# Mutating a minibinder against a bacterial peptidase M15C domain-containing protein

Target sequence: MGNFYTDVIQRDSRFQSATRVAELDLLEPTTRRLVEQIVDSAQKMGIPLIVYETYRSQARQQELFDQGATKLRKVGVHHYGLACDIVRSIGGEPSWKGDFAFLGELAHASGLIWGGDWGNPGIKHSFVDAVHVQRSTVAREPALFAGTWYPDDTYNPYADDPHLLFAAATPSKPTGSKSAAAVPRPKKRS

Starting binder: GPNKEDVKKLDKKFKPVIEKFIETLDYEQFKKELQDLKKEFSDKFTAEEFADIIIALMYYYLHYGN

The 66-residue binder rests three helices against the peptidase domain-containing protein. It covers a nonpolar target surface formed by Val138, Pro142, Phe145, Leu165 and Phe166, and reaches loops carrying Lys71 to Lys74, Trp118, His125 and Phe127. Below, residues numbered up to 66 are the binder's and higher numbers are the target's.

All structures and mutational effects are inferred from computational predictions, not measured. Each mutant is compared with its parent, the best design so far.

## 1. Ile55, Tyr61 and His63

The first mutant changes isoleucine 55 to asparagine, tyrosine 61 to glutamate and histidine 63 to tyrosine. Ile55 contacts target Ala139 and Phe166, Tyr61 grazes Lys71, and His63 meets Trp118 and hydrogen-bonds to Glu141.

Predicted binding is weaker. Asn55 bonds to the Pro162 backbone and Tyr63 adds a bond to Gln134, but these may not repay the lost nonpolar packing.

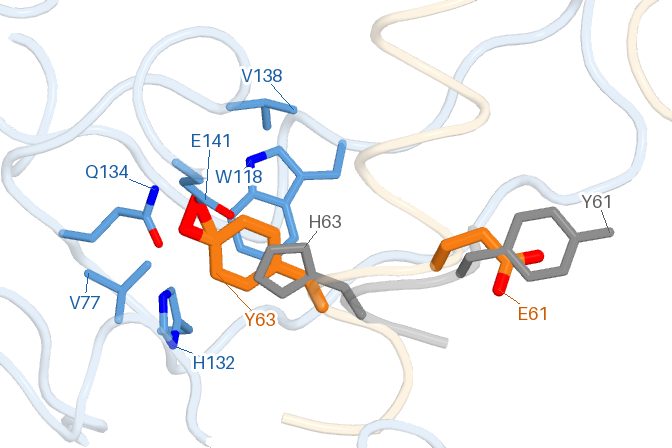
Histidine 63 to tyrosine and tyrosine 61 to glutamate, with old side chains gray, new ones orange and target residues, including Trp118, Gln134 and Glu141, blue. These views use one predicted model apiece and draw its polar contacts as dashes; a bond that most other predictions lack is treated as absent in the text.

## 2. Leu25 and Ile54

The mutations are leucine 25 to phenylalanine and isoleucine 54 to arginine. The original residues lie against target Phe145 and Phe166, respectively.

The calculation strongly disfavors the pair. No reliable binding geometry emerges, so contacts cannot explain the result, although a charge beside Phe166 could be costly.

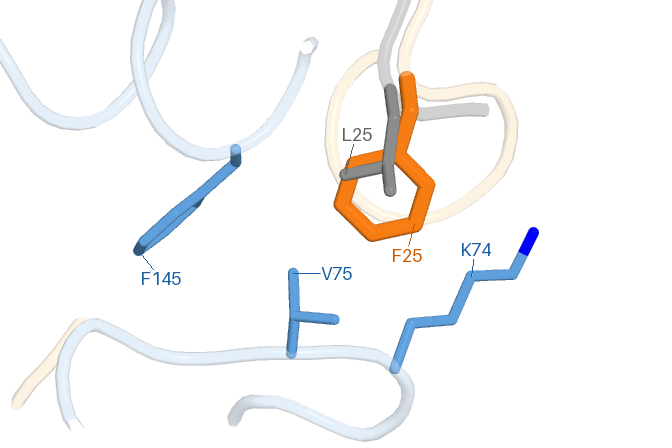
Leucine 25 to phenylalanine, overlaid on the parent's pose near target Lys74 and Phe145.

## 3. Glu23 and Leu34

This mutant converts glutamate 23 to leucine and leucine 34 to lysine. Glu23 forms a salt bridge with target Arg73 and a backbone hydrogen bond to Lys74, while Leu34 contacts Leu165.

The modelled interface deteriorates sharply. The binder shifts, and both new residues only skim the target. Losing a charge pair and a hydrophobic contact together probably loosens the fit.

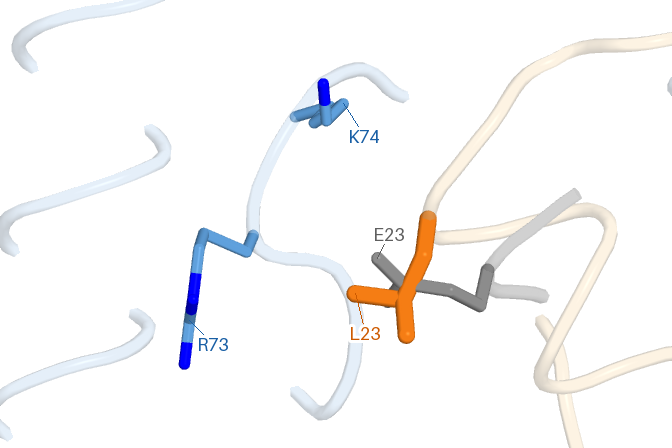
Glutamate 23 to leucine, beside target Arg73 and Lys74.

## 4. Tyr27 and Leu62

Next come tyrosine 27 to tryptophan and leucine 62 to lysine. Tyr27 spans target Pro142, Ala143, Ala146 and Leu165, and Leu62 touches Glu141.

Predicted binding is much weaker, and the binder cannot be placed with confidence. The larger ring might crowd its site, but there are no dependable contacts to confirm this.

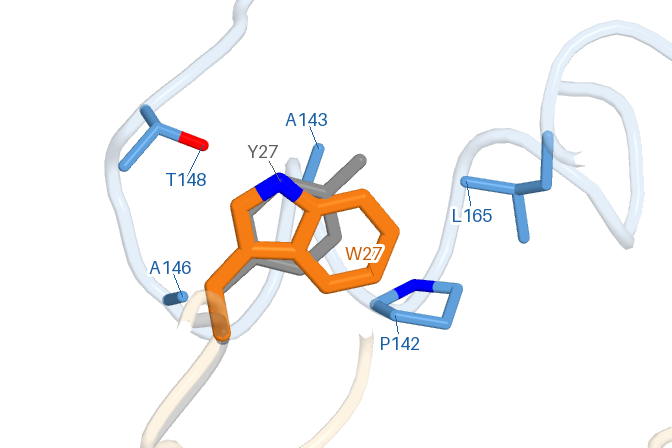
Tyrosine 27 to tryptophan, overlaid on the parent's pose near target Pro142, Ala146 and Leu165.

## 5. Ala56 and Tyr64

This mutant changes alanine 56 to serine and tyrosine 64 to alanine. Ala56 has no consistent partner, and Tyr64 leans on target Phe127.

The pair is predicted to boost binding greatly, and this mutant becomes the parent. Ser56 hydrogen-bonds to Asn120, while Ala64 retains Phe127 and bonds to Lys71, backbone to backbone. Binder Asp11 also gains a bond to His125. The added hydroxyl and a closer approach at position 64 may both help, but their contributions are not separated.

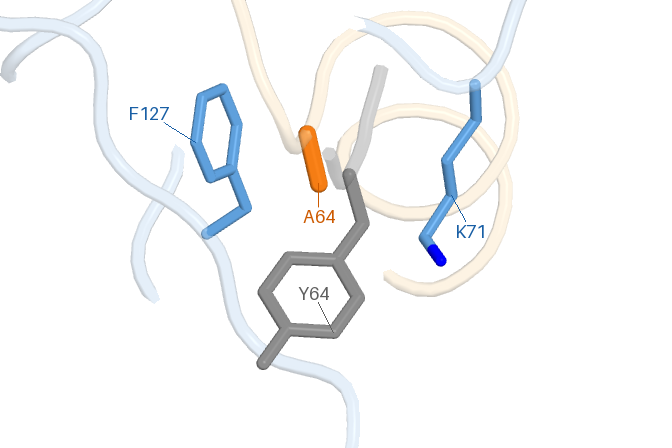
Tyrosine 64 to alanine, beside target Lys71 and Phe127.

## 6. Ile55, Ser56 and Leu57

The mutations are isoleucine 55 to tyrosine, serine 56 to tyrosine and leucine 57 to methionine. Ile55 contacts target Val138, Ala139 and Phe166, Ser56 bonds to Asn120, and Leu57 brushes Ile123 and His125.

The modelled interface deteriorates. Tyr55 bonds to the Leu164 and Leu165 backbone, Tyr56 trades Asn120 for Ile123, and Met57 has no lasting contact. Losing the serine's hydrogen bond may outweigh the gains.

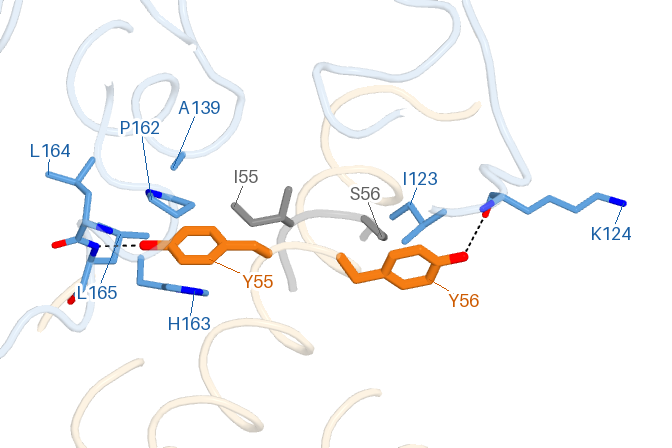
Isoleucine 55 and serine 56 to tyrosine, near target Ile123, Ala139 and Leu165.

## 7. Phe50, Ala51 and Leu57

This mutant combines phenylalanine 50 to glutamine, alanine 51 to valine and leucine 57 to methionine. Phe50 and Ala51 both meet target Phe166, while Leu57 lightly touches Ile123 and His125.

The combination is disfavored by the calculation. Val51 adds Pro162 and His163, but Gln50 hardly reaches Phe166, Met57 has no partner and binder Asp11 releases His125. Reduced aromatic packing is one plausible cause.

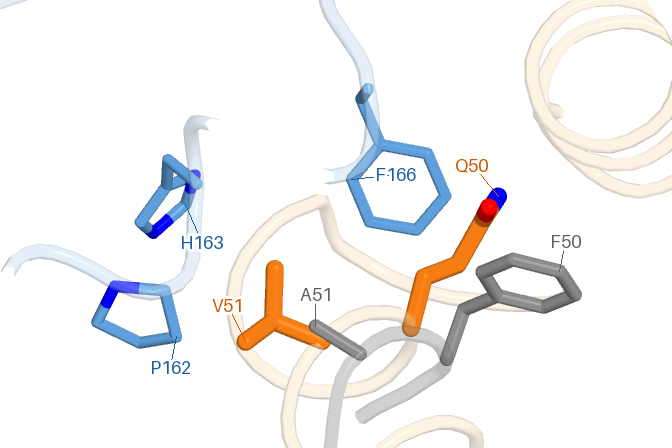
Alanine 51 to valine and phenylalanine 50 to glutamine, with target Pro162, His163 and Phe166.

## 8. Tyr60 and Ala64

Here the changes are tyrosine 60 to isoleucine and alanine 64 to glutamine. Both original residues contact target Lys71 and Phe127, and Tyr60 also meets His125.

Predicted binding is far weaker. Ile60 makes no stable contact, and Gln64 keeps only its packing against Lys71. The hydrogen bonds from binder Asp11 and Ser56 vanish too, suggesting a looser hold across the target's loops.

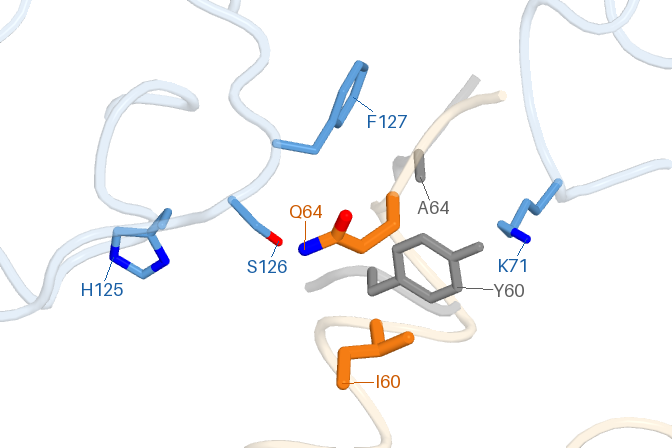
Alanine 64 to glutamine and tyrosine 60 to isoleucine, near target Lys71, His125 and Phe127.

## 9. Asp11, Ala51 and Ala64

This mutant carries aspartate 11 to threonine, alanine 51 to isoleucine and alanine 64 to aspartate. Asp11 bonds to target His125, Ala51 contacts Phe166, and Ala64 engages Lys71 and Phe127.

Predicted binding is essentially unchanged, and the parent is retained. Thr11 only grazes His125, Asp64 keeps just Phe127, and Ile51 adds Pro162. Either the two lost hydrogen bonds matter little, or new contacts offset them.

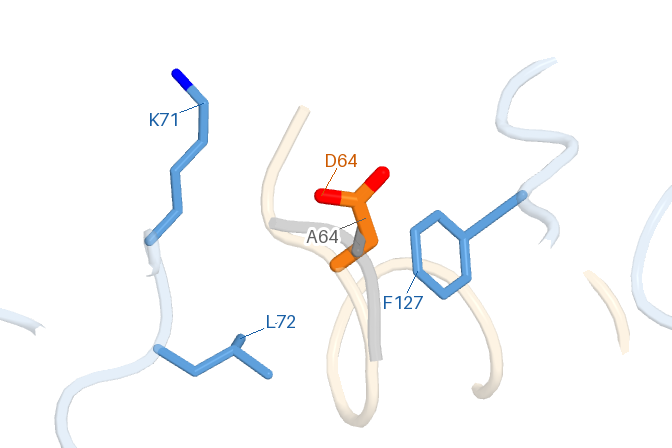
Alanine 64 to aspartate, beside target Lys71, Leu72 and Phe127.

## 10. Lys38, Met58 and Ala64

The mutations are lysine 38 to phenylalanine, methionine 58 to tryptophan and alanine 64 to aspartate. Lys38 skims target Phe166, Met58 sits among Val138, Pro142 and Leu165, and Ala64 bonds to Lys71.

Together they are predicted to diminish binding substantially. Phe38 finds no partner and Asp64 loses the backbone bond. Trp58 reaches Glu141 and Phe145, but the binder moves and Ser56 leaves Asn120. Since Asp64 also appears in the neutral ninth mutant, tryptophan's bulk is a likelier cause.

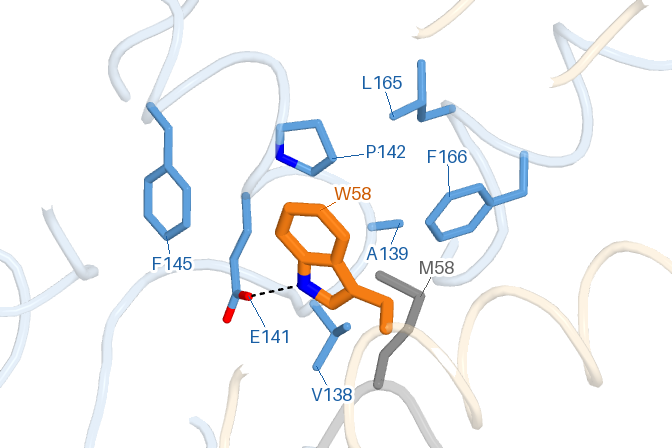
Methionine 58 to tryptophan, among target Val138, Glu141, Pro142 and Phe145.

## 11. Gln35, Phe50 and Leu62

This mutant changes glutamine 35 to leucine, phenylalanine 50 to isoleucine and leucine 62 to proline. Gln35 bonds to the backbone of target Phe166, Phe50 rests against that residue, and Leu62 touches Glu141.

The modelled interface deteriorates markedly. Leu35 and Ile50 lose their contacts, and Pro62 meets Leu72 in a shifted pose. Proline lacks a backbone amide hydrogen and may distort the end of the third helix.

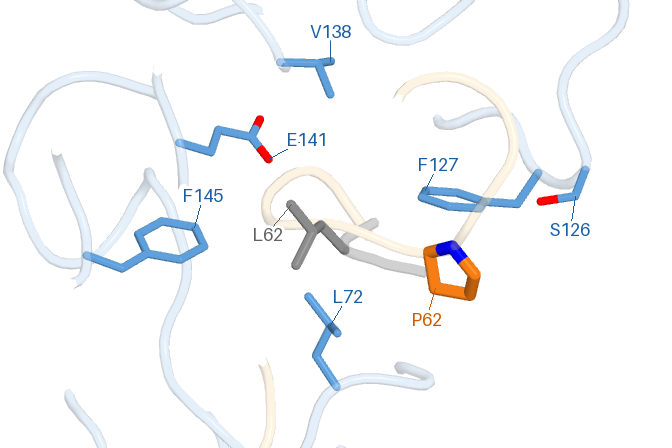
Leucine 62 to proline, near target Leu72, Glu141 and Phe145.

## 12. Phe21, Glu23 and His63

Next are phenylalanine 21 to methionine, glutamate 23 to aspartate and histidine 63 to phenylalanine. Phe21 covers target Pro142 and Phe145, Glu23 pairs with Arg73, and His63 bonds to Glu141 beside Trp118 and Phe127.

The calculation heavily disfavors this mutant. Met21 loses Phe145, the shorter Asp23 loses the salt bridge, and Phe63 adds Val138 but cannot hydrogen-bond through its ring. These losses probably accumulate.

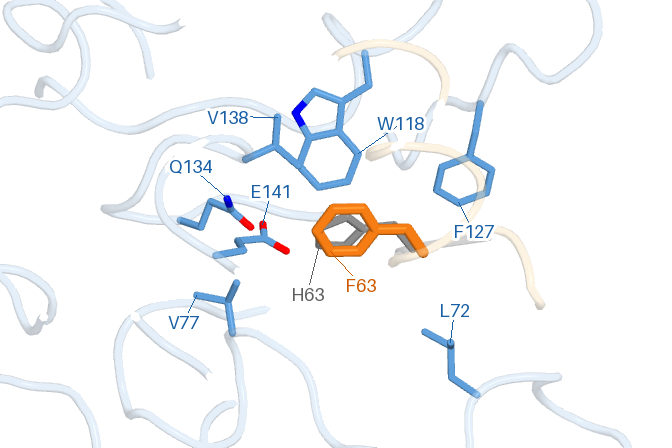
Histidine 63 to phenylalanine, among target Trp118, Phe127, Val138 and Glu141.

## 13. Tyr27, Leu57 and Tyr59

This mutant converts tyrosine 27 to proline, leucine 57 to valine and tyrosine 59 to phenylalanine. Tyr27 contacts target Pro142, Ala143 and Leu165, Leu57 brushes Ile123 and His125, and Tyr59 meets Trp118 and Val138.

Predicted binding is much weaker. Phe59 adds His125 and Phe127, but Val57 has no partner and Pro27 moves to Ala146 and Thr148. Removing the ring that covers Pro142 may be the main cost.

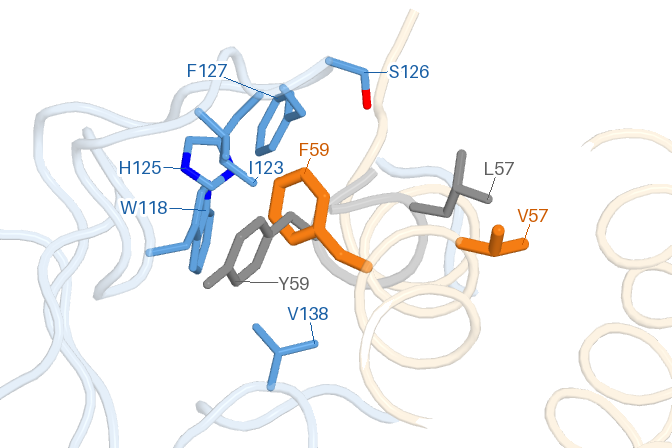
Tyrosine 59 to phenylalanine and leucine 57 to valine, near target Trp118, His125 and Phe127.

## 14. Gln35, Glu48 and Tyr59

The mutations are glutamine 35 to asparagine, glutamate 48 to aspartate and tyrosine 59 to glutamate. Gln35 bonds to the target's Phe166 backbone, Glu48 has no stable partner, and Tyr59 contacts Trp118 and Val138.

The modelled interface improves, making this mutant the parent. Asn35 keeps the bond and adds packing against Phe166, and Asp48 bonds to His163. Glu59 preserves the tyrosine's contacts while bonding to the Gly119 backbone. The gain plausibly comes from these added polar contacts, though no mutation is tested alone.

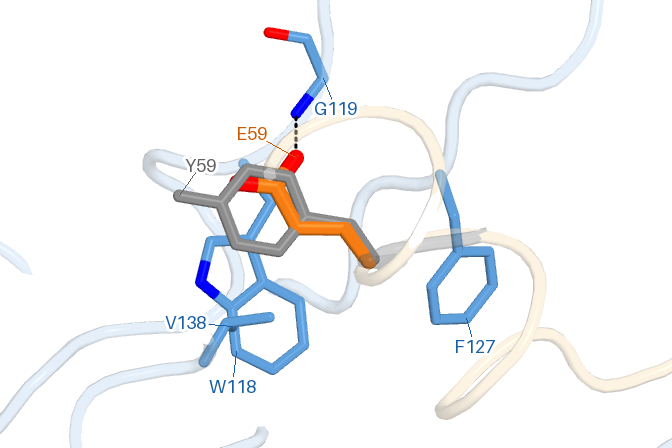
Tyrosine 59 to glutamate, beside target Trp118, Gly119 and Val138.

## 15. Glu23 and Ile55

This mutant changes glutamate 23 to asparagine and isoleucine 55 to glutamine. Glu23 pairs with target Arg73, and Ile55 contacts Val138, Pro162 and Leu165.

Predicted binding stays about level, so the parent stands. Both new residues touch the target only lightly, while binder Asn35 gains a bond to the Leu165 backbone and Ser56 one to Lys187. These may compensate, suggesting that neither the salt bridge nor Ile55 is indispensable.

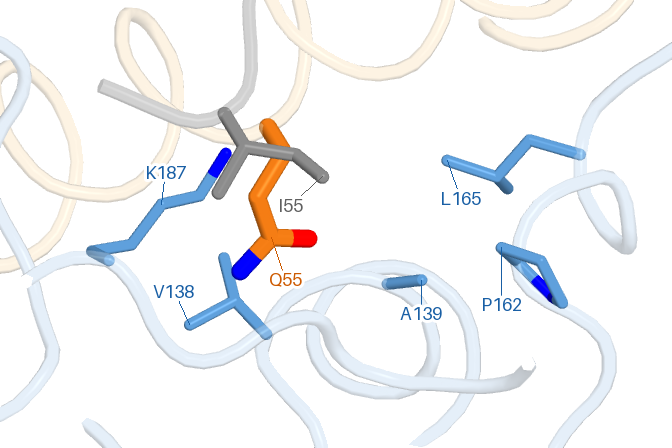
Isoleucine 55 to glutamine, near target Val138, Ala139, Pro162 and Leu165.

## The resulting design and the target's preferences

Mutant 14 is the best design overall, with far stronger predicted binding than the start. It carries Ser56 and Ala64 from mutant 5, plus Asn35, Asp48 and Glu59.

Final binder: GPNKEDVKKLDKKFKPVIEKFIETLDYEQFKKELNDLKKEFSDKFTADEFADIIISLMEYYLHAGN

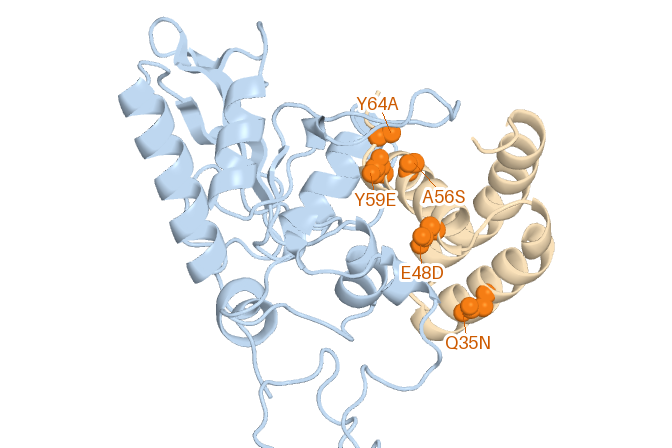
The final complex, with the target pale blue, the binder pale orange and side chains that differ from the start as orange spheres.

Because mutations come in groups, preferences at single positions remain inferences. The predictions favor a hydrophobic center, with binder Phe21, Leu25, Tyr27 and Met58 over target Pro142 and Phe145, and Leu34 and Phe50 around Leu165 and Phe166. They also favor an aromatic Tyr60 against His125 and Phe127, and His63 hydrogen-bonding to Glu141.

Around this center, they favor compact polar side chains: Asn35 for the Phe166 backbone, Asp48 for His163, Ser56 for Asn120 and Glu59 for the Gly119 backbone. A small Ala64 suits the Lys71 loop, although positions 11, 23, 51, 55 and 64 tolerate some substitutions.

The calculation disfavors mutants that put positive charges at nonpolar positions 34, 54 or 62, tryptophan at 27 or 58, or proline at 27 or 62. Extra hydrogen bonds are predicted to help most when the central packing is largely preserved.